# Designing a minibinder against a DUF1844 domain-containing protein

The target is a DUF1844 domain-containing protein from an Acidimicrobiaceae bacterium.

Target sequence: MSTLWTPDGERPVPPPKKEQNPPQENGASEPTTEEVRNAEASVEQLRKELLDAAAEDVVTNHCYGLFELAAIYLSATPPKLKDASLAIDALSAITEGLKGRLGMAEAEVQEALSQLKLAFVQISAIKEKPDEKA

Starting binder, 74 residues: SVAEAFVEAYIIIQNSNSEEAREAARQMFELLRGATEERLREVEDTDEEEAAILRVLIVWADLMIEYFSRPLNQ

Here is the predicted structure of the unmutated complex.
Amino acid sequence: MSTLWTPDGERPVPPPKKEQNPPQENGASEPTTEEVRNAEASVEQLRKELLDAAAEDVVTNHCYGLFELAAIYLSATPPKLKDASLAIDALSAITEGLKGRLGMAEAEVQEALSQLKLAFVQISAIKEKPDEKA
Amino acid sequence: SVAEAFVEAYIIIQNSNSEEAREAARQMFELLRGATEERLREVEDTDEEEAAILRVLIVWADLMIEYFSRPLNQ
């Protein structure tokens, strides 16, 4: 979970975390002046893009990240139910706290959350009855 | 698995930022959605766990299709 914000779906709002995944600089121990300048320009462009973006869109992207995290945990073999529960609870807390504030995305996020909860219950019930697993 | 295909597609596309890349991503998730629906029809009556996961994956595809349908500067 320590890099959850890396997959925060920051592409539409170019995410600061993703733009500079520590580049694997083969054979170079020091960045060149050009590499430093390029990194600084990338950070500045990202900052500008975040400031220009609607906050609702940026926050919605984080919500999609939590949805995706929960989906990954539920689809693991075996399912990581405790970890999925944490992601679902985080998303639920955010959607409740932001009720009326995510604009058009609110319905999409809430529908996604409902589907996660349904899947969690269904998978949990199967795990609770291992004798009847397929 | 379908879930693994979704994760791979998401990771690959996440590093794309052109209108052309976004349209390609949208089309990829449309294809994944269709494959996921087909798999769901095959298992929905025989594997409750997989069916539950596939329904989540369909929602994931729908979110990504909607997301990549929006212009970059909106």
């Amino acid at each position: 979970m320590s890099t959850l914000w890396t997959p925060d779906g920051e592409r539409p709002v170019p995410p600061p975390k993703k733009e500079q995944n520590p580049p694997q600089e083969n054979g170079a121990s020091e960045p060149t002046t050009e590499e430093v300048r390029n990194a600084e320009a990338s950070v500045e462009q990202l900052r500008k893009e975040l400031l220009d973006a609607a906050a609702e869109d940026v926050v919605t992207n984080h919500c999609y990240g939590l949805f995706e995290l929960a989906a990954i945990y539920l689809s693991a073999t075996p399912p990581k139910l405790k970890d999925a529960s944490l992601a679902i609870d985080a998303l639920s807390a955010i959607t409740e706290g932001l009720k009326g504030r995510l604009g058009m995305a609110e319905a999409e996020v809430q529908e996604a959350l409902s589907q996660l909860k349904l899947a969690f219950v269904q998978i949990s019930a199967i795990k609770e009855k291992p004798d009847e697993k397929a | 698995s379908v879930a693994e295909a979704f994760v791979e597609a998401y990771i690959i596309i996440q590093n794309s930022n052109s209108e052309e890349a976004r349209e390609a991503a949208r089309q990829m998730f449309e294809l994944l959605r269709g494959a996921t629906e087909e798999r769901l029809r095959e298992v929905e009556d025989t594997d409750e766990e997989e069916a539950a996961i596939l329904r989540v994956l369909i929602v994931w595809a729908d979110l990504m299709i909607e997301y990549f349908s929006r212009p970059l500067n909106q």

The site is a largely helical surface. The binder's third helix lies across the target's hydrophobic Phe67, Ala71, Ile72, Leu116 and Ile123, while its first helix meets the target's Glu68 and Ile72.

All structures and outcomes here are computed predictions, untested by experiment. Each mutant is compared with the parent, the best design up to that point.

## Gln14Glu and Asn17Tyr

Would these replacements hurt the binder's grip on the target?

Result: Yes, predicted binding weakens greatly. The binder's Gln14, in the first helix, only grazes the target's Thr6, and Asn17, in the following loop, has no lasting contact. The mutant cannot be placed reliably, and these sparse contacts do not explain the loss.

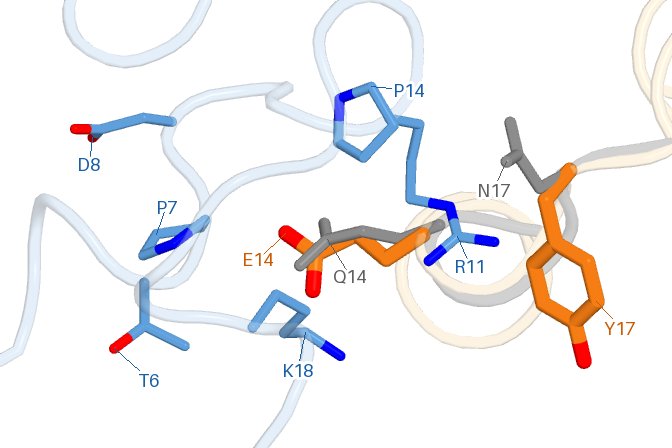
Asn17Tyr and Gln14Glu, laid onto the parent's pose near the target's Thr6, Asp8 and Arg11, with old side chains gray, new ones orange and target residues blue. In every panel, a dashed line is a polar contact in that particular model; the description keeps to bonds found in a majority of the models.

## Tyr10Asn and Ala52Gly

What is the verdict on this pair?

Result: Detrimental, by prediction. In the parent, first-helix Tyr10 rests against the target's Glu68 and hydrogen-bonds to it, while third-helix Ala52 meets the target's Ala119, Gln122 and Ile123. The mutant's position is uncertain. Both replacements remove contact surface, and glycine can destabilize a helix, so either may be responsible.

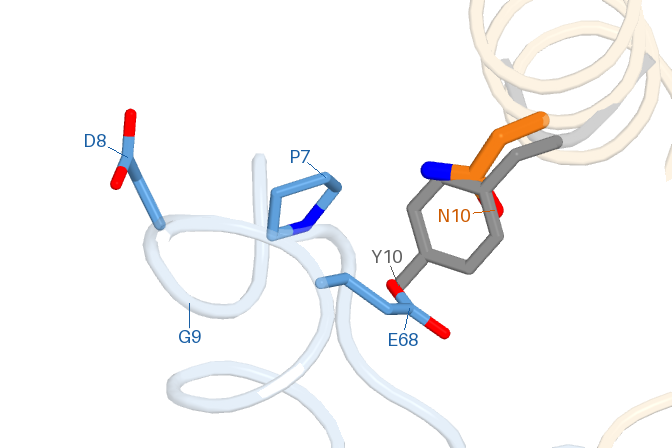
Tyr10Asn, with the target's Glu68 and Asp8.

## Ser16Ala and Ala52Glu

Suppose these replacements are introduced. What happens to binding?

Result: It is predicted to weaken. The binder's loop residue Ser16 makes no consistent contact, whereas Ala52 sits close against the target. No dependable complex emerges, but a long, charged glutamate plausibly fits poorly where a methyl group meets the target's Ala119 and Ile123.

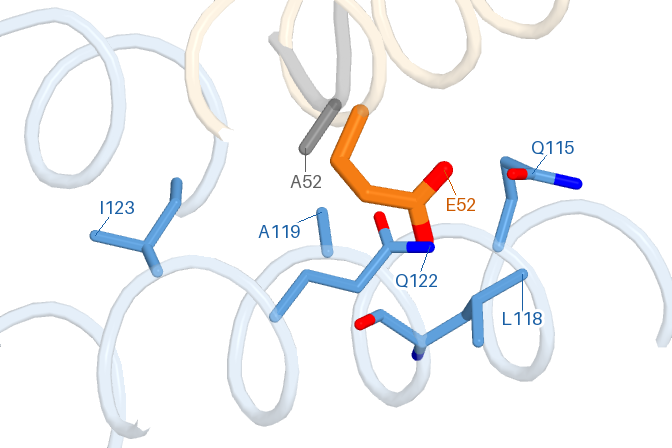
Ala52Glu, laid onto the parent's pose by the target's Ala119, Gln122 and Ile123.

## Asn15Trp and Trp60Tyr

Is binding preserved, improved or reduced?

Result: Reduced, in the prediction. The binder's first-helix Asn15 has no regular partner. Its third-helix Trp60 covers the target's Phe67, Glu68, Ala71 and Ile72 and hydrogen-bonds to Glu68. Tyrosine may not reproduce that fit, though without a reliable pose the new tryptophan is also a suspect.

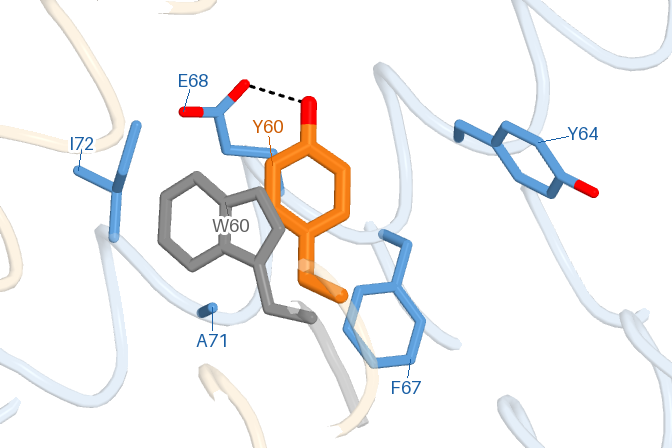
Trp60Tyr, with the target's Phe67, Glu68, Ala71 and Ile72.

## Asn15Trp and Arg55Leu

Would you expect these replacements to loosen the binder's hold?

Result: Yes, the modelled hold loosens. The binder's third-helix Arg55 only brushes the target's Gln115 and Gln122, and the mutant's placement is unclear. Both replacements swap polar residues for hydrophobic ones where there is little contact, perhaps leaving them unburied.

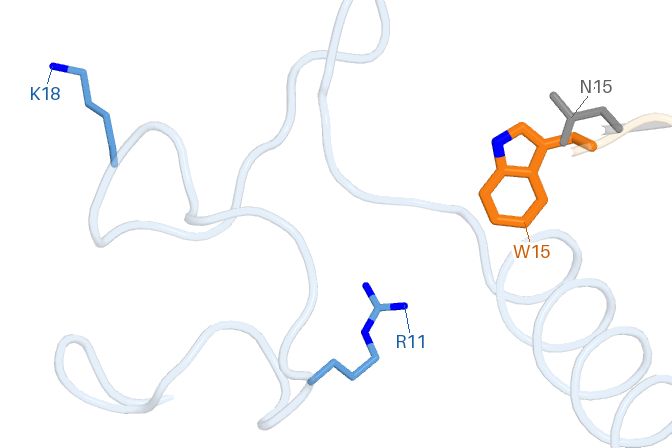
Asn15Trp, with the target's Arg11 and Lys18.

## Leu63Val and Glu66Trp

Would this pair hurt the binder's grip?

Result: Yes, it is predicted to weaken binding. In the third helix, Leu63 touches the target's Tyr64 and Phe67, but the shorter valine keeps only Tyr64. Trp66 removes an acid near the target's Glu108 and lies against that residue and Tyr64. The binder moves, however, losing contacts with the target's Ile72, Leu74 and Ile123, which may outweigh the relief from charge repulsion.

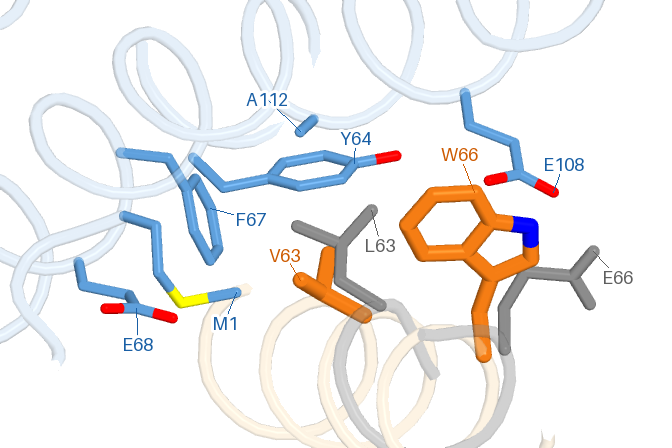
Leu63Val and Glu66Trp, with the target's Tyr64, Phe67 and Glu108.

## Trp60Tyr and Tyr67Gln

How does this combination fare?

Result: It is predicted to be detrimental. Besides changing Trp60, it replaces the binder's third-helix Tyr67, which lightly touches the target's Asn61 and Tyr64. No trustworthy pose results. Trp60Tyr has now lost with different companions, which casts suspicion on it without isolating it.

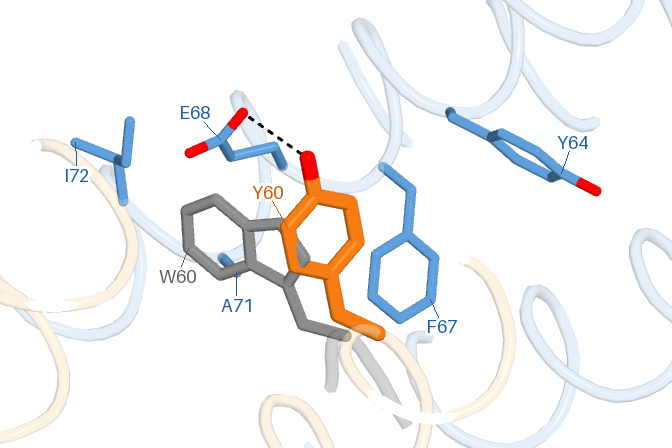
Trp60Tyr, with the target's Tyr64, Phe67, Glu68 and Ile72.

## Phe6Tyr and Ser16Ala

Suppose the binder takes these replacements. How does binding respond?

Result: It is predicted to improve, and this mutant becomes the parent. Neither first-helix position 6 nor loop position 16 holds a target contact before or after, so direct contacts do not explain the gain. The binder does settle differently. Ser16Ala's presence here makes Ala52Glu the likelier cause of their earlier joint loss.

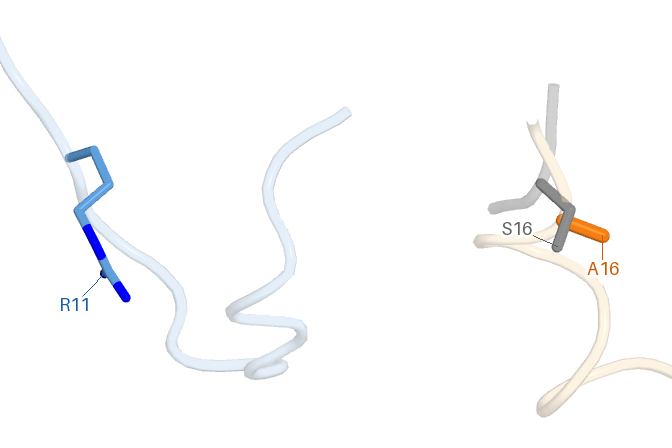
Ser16Ala, with the target's Arg11.

## Asn17Phe and Tyr67His

Does this mutant preserve, improve or reduce binding?

Result: Predicted binding is greatly reduced. Neither the binder's Asn17 nor its Tyr67 engages the target consistently in this parent, and the mutant has no reliable placement. The contacts offer no explanation.

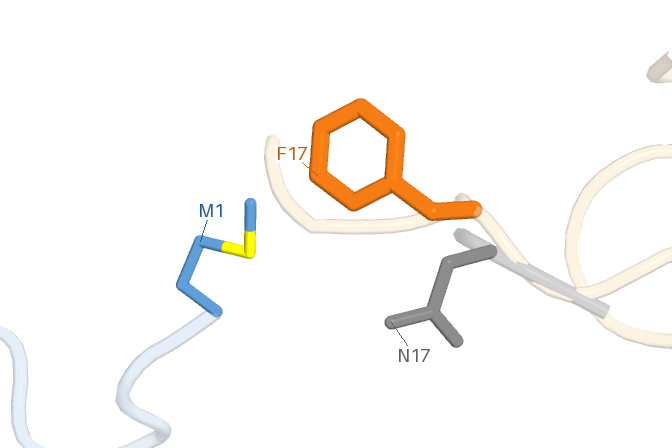
Asn17Phe, laid onto the parent's pose near the target's Met1.

## Trp60Leu and Met64Leu

Would you expect these leucines to loosen the hold?

Result: Yes, it is predicted to loosen sharply. The binder's Trp60 spans the target's Phe67, Glu68, Ala71 and Ile72, while Met64, a helical turn away, skims the target's Glu68. The mutant's pose is uncertain. Leucine may be unable to support the arrangement built around tryptophan's broad ring.

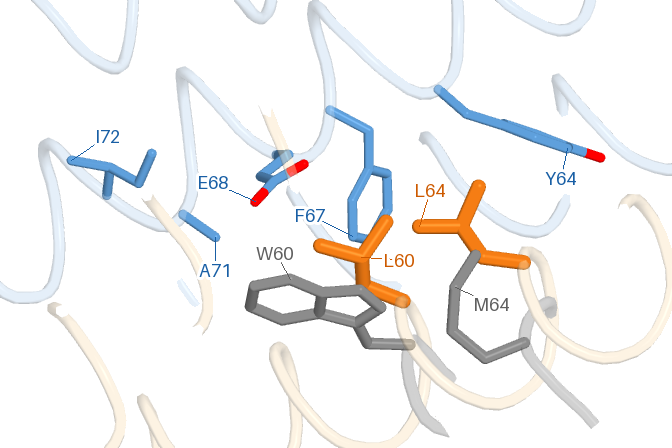
Trp60Leu and Met64Leu, with the target's Phe67, Glu68, Ala71 and Ile72.

## Glu49Val and Ala52Val

Would these valines hurt the binder's grip?

Result: Yes, computed binding is far weaker. The binder's third-helix Glu49 touches the target's Ile123 and forms a salt bridge with its Lys127. Valine gives up both and meets the target's Ile126. Val52 adds the target's Ile123 to alanine's contacts, but the binder shifts, gaining touches at the target's Glu108 and Ala112 while its Trp60 leaves the target's Ala71 and Ile72. Lost charge pairing or crowding at position 52 could be responsible.

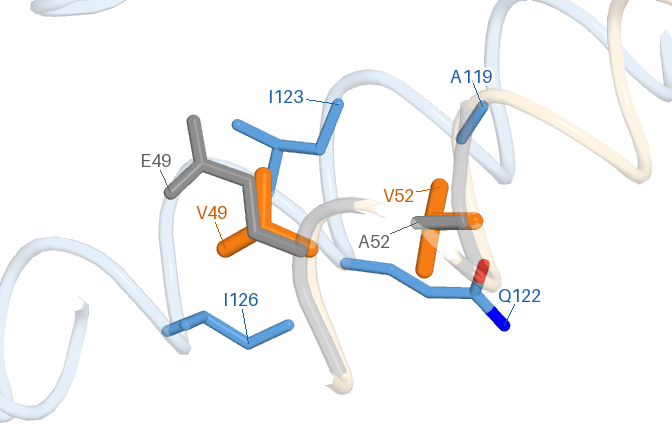
Ala52Val and Glu49Val, with the parent laid onto the new pose by the target's Ala119, Gln122, Ile123 and Ile126.

## Asn15Asp and Glu49Lys

What is the verdict here?

Result: Strongly detrimental, by prediction. The binder's Asn15 has no contact to lose, but Glu49Lys puts a positive charge where an acid pairs with the target's Lys127. Repulsion is a reasonable inference, although no reliable pose supports it.

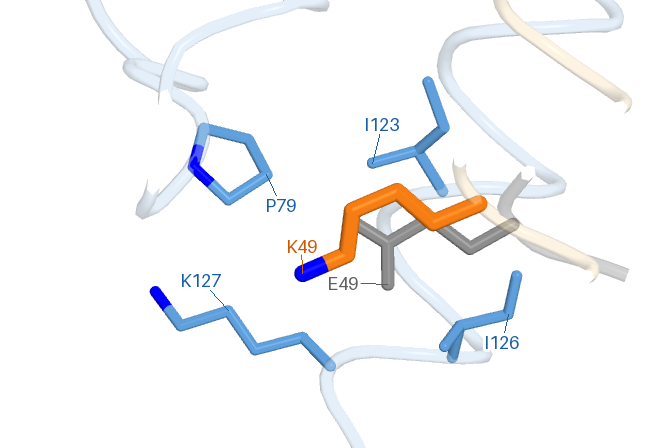
Glu49Lys, with the target's Ile123, Ile126 and Lys127.

## Ile13Val and Val59Arg

Suppose these replacements are made. What happens to binding?

Result: It is expected to improve, and this mutant becomes the parent. First-helix position 13 stays out of regular contact. Third-helix Arg59 keeps valine's contacts with the target's Phe67, Ala112 and Gln115. Elsewhere the binder gains contacts with the target's Tyr64, Glu108 and Gln115, while Trp60 loses the target's Ile72. Arginine's charge may suit the target's nearby Glu108 and Glu111, but it forms no salt bridge, and neither replacement is tested alone.

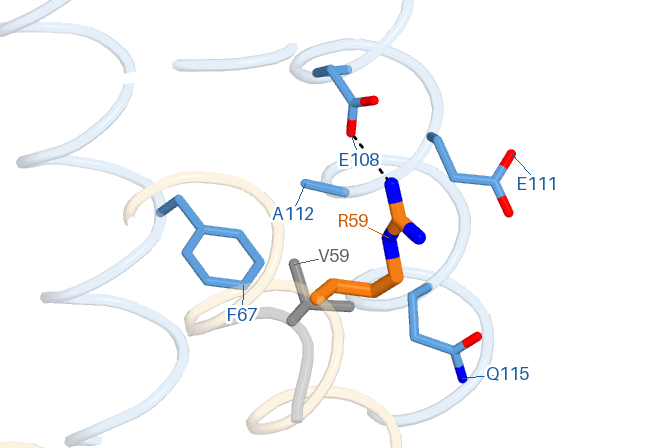
Val59Arg, with the target's Phe67, Glu108, Glu111, Ala112 and Gln115.

## Asn17Phe and Trp60Gly

Is binding preserved, improved or reduced by this pair?

Result: Predicted binding is greatly improved, and this mutant becomes the parent. Where Asn17 had no partner, the binder's Phe17 nestles among the target's Leu46, Glu49, Leu50, Val58 and Asn61, a largely hydrophobic patch suited to an aromatic ring. Gly60 gives up tryptophan's contacts and hydrogen bond, only grazing the target's Phe67.

The binder repositions. Its Tyr10 trades the hydrogen bond to the target's Glu68 for contacts with the target's Gly65, Leu69 and Ile72. The salt bridge to the target's Lys127 and Ala52's contact with the target's Ala119 disappear.

Phenylalanine and tyrosine at 17 both lost with Trp60 present, as did tyrosine and leucine at 60 with Asn17 present. Removing the side chain at 60 may permit the pose that buries Phe17, but those mutants carried other replacements, so this is an inference.

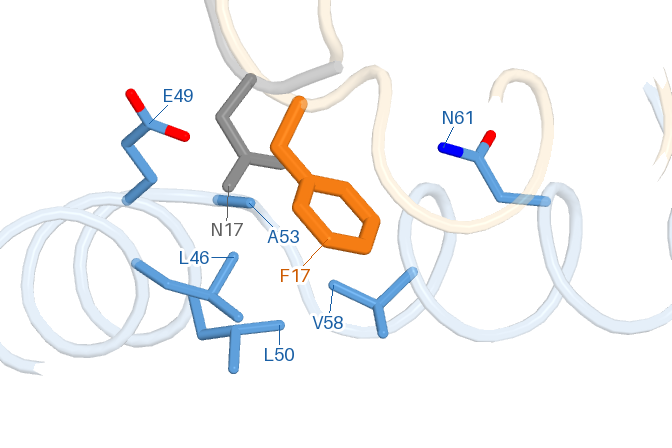
Asn17Phe, with the parent laid onto the new pose by the target's Leu46, Glu49, Leu50, Val58 and Asn61.

## Ala9Ile and Ala61Ser

Would you expect this pair to loosen the hold?

Result: Yes, the modelled hold loosens greatly. Neither binder alanine has a lasting target contact. First-helix Ile9 just reaches the target's Glu68, and third-helix Ser61 stays clear. Polar links form to the target's His62 and Lys127, but the binder's Tyr10 loses the target's Leu69 and Ile72, and its Val56 loses the target's Leu116. The replacements may disturb how the binder's helices fit together.

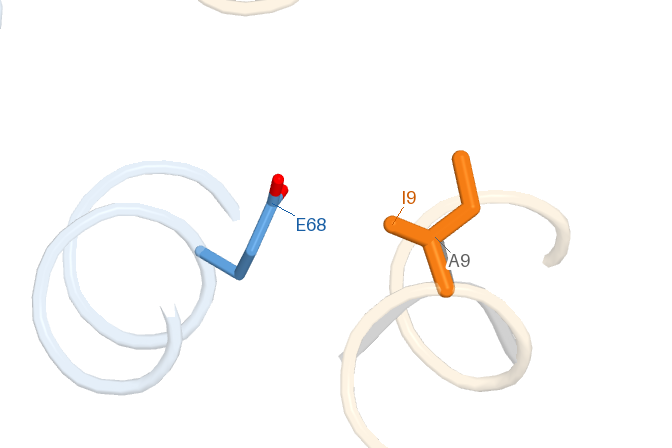
Ala9Ile, with the target's Glu68.

## Leu57Phe and Tyr67His

Would these replacements hurt the grip?

Result: Yes, predicted binding weakens greatly. Third-helix Phe57 keeps leucine's contact with the target's Ala71 and adds Ser75. The binder's Tyr67 lies against the target's Thr60 and Tyr64 and hydrogen-bonds to its Asn61 and Asp57 backbone. The shorter histidine loses the Asp57 bond. Elsewhere, a touch on the target's Asn61 is gained and one on its Gln115 lost. The missing bond may matter here, though it cannot explain the earlier loss involving Tyr67His.

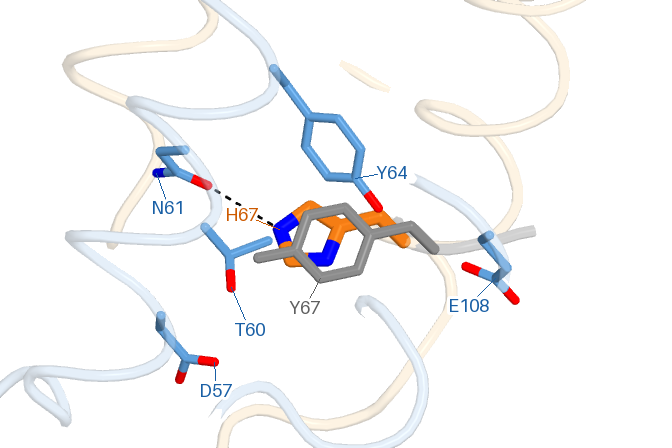
Tyr67His, with the target's Asp57, Thr60, Asn61 and Tyr64.

## Tyr10Phe and Arg59Ser

What is the verdict on this mutant?

Result: Strongly detrimental, by prediction. Without tyrosine's hydroxyl, the binder's Phe10 keeps the target's Gly65 and Glu68 but loses Leu69 and Ile72. Ser59 only skims the target's Ala112 and Gln115, where arginine lay against Gln115. The binder's Phe17 also loses the target's Asn61, and its Asn73 loses a hydrogen bond to the target's Asp57. Either shortened side chain could unsettle the fit.

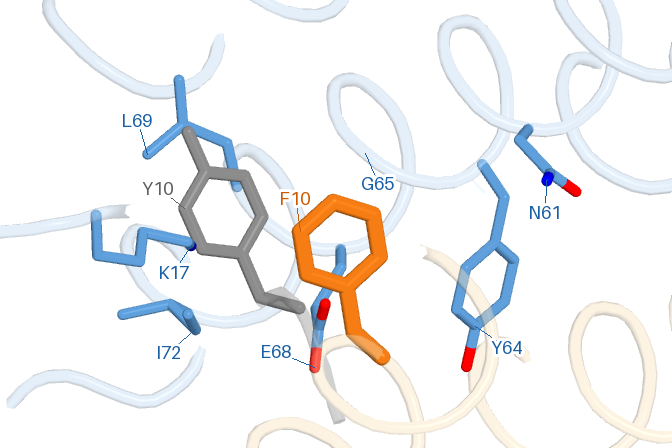
Tyr10Phe, with the target's Gly65, Glu68, Leu69 and Ile72.

## The best design

The best design carries Phe6Tyr, Ile13Val, Ser16Ala, Asn17Phe, Val59Arg and Trp60Gly. Its interface is modelled with confidence, and its predicted binding is far better than the starting binder's.

Final sequence: SVAEAYVEAYIIVQNAFSEEAREAARQMFELLRGATEERLREVEDTDEEEAAILRVLIRGADLMIEYFSRPLNQ

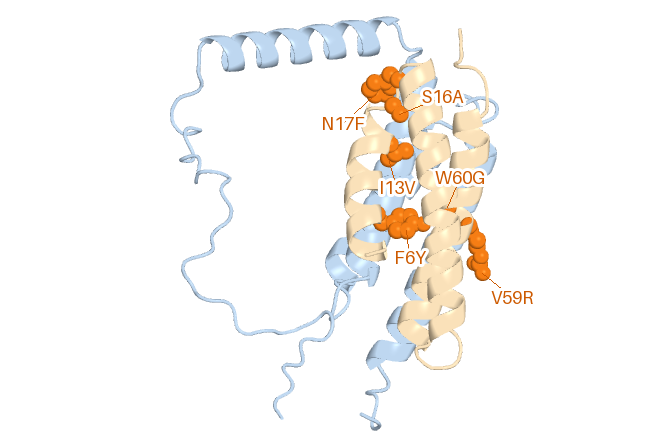
The final complex, with the target pale blue, the binder pale orange and side chains that differ from the start as orange spheres.

## What this target wants

The predictions favor phenylalanine at binder position 17, against the target's Leu46, Leu50 and Val58, combined with glycine at 60. They favor tyrosine at 10, reaching the target's Leu69 and Ile72, and tyrosine at 67, hydrogen-bonding to the target's Asp57 and Asn61.

Along the binder's third helix, they favor an acid at 49, alanine at 52 and arginine at 59. The binder's nonpolar Ile53, Val56, Leu57, Leu63 and Met64 cover the target's surface from Tyr64 to Ile123, and its Arg70 pairs with the target's Glu108.

The predictions discourage valine or lysine at binder position 49, moving away from alanine at 52, shortening 10, 63 or 67, and changing the alanines at 9 and 61. Since every mutant carries paired replacements, these preferences are best supported in combination.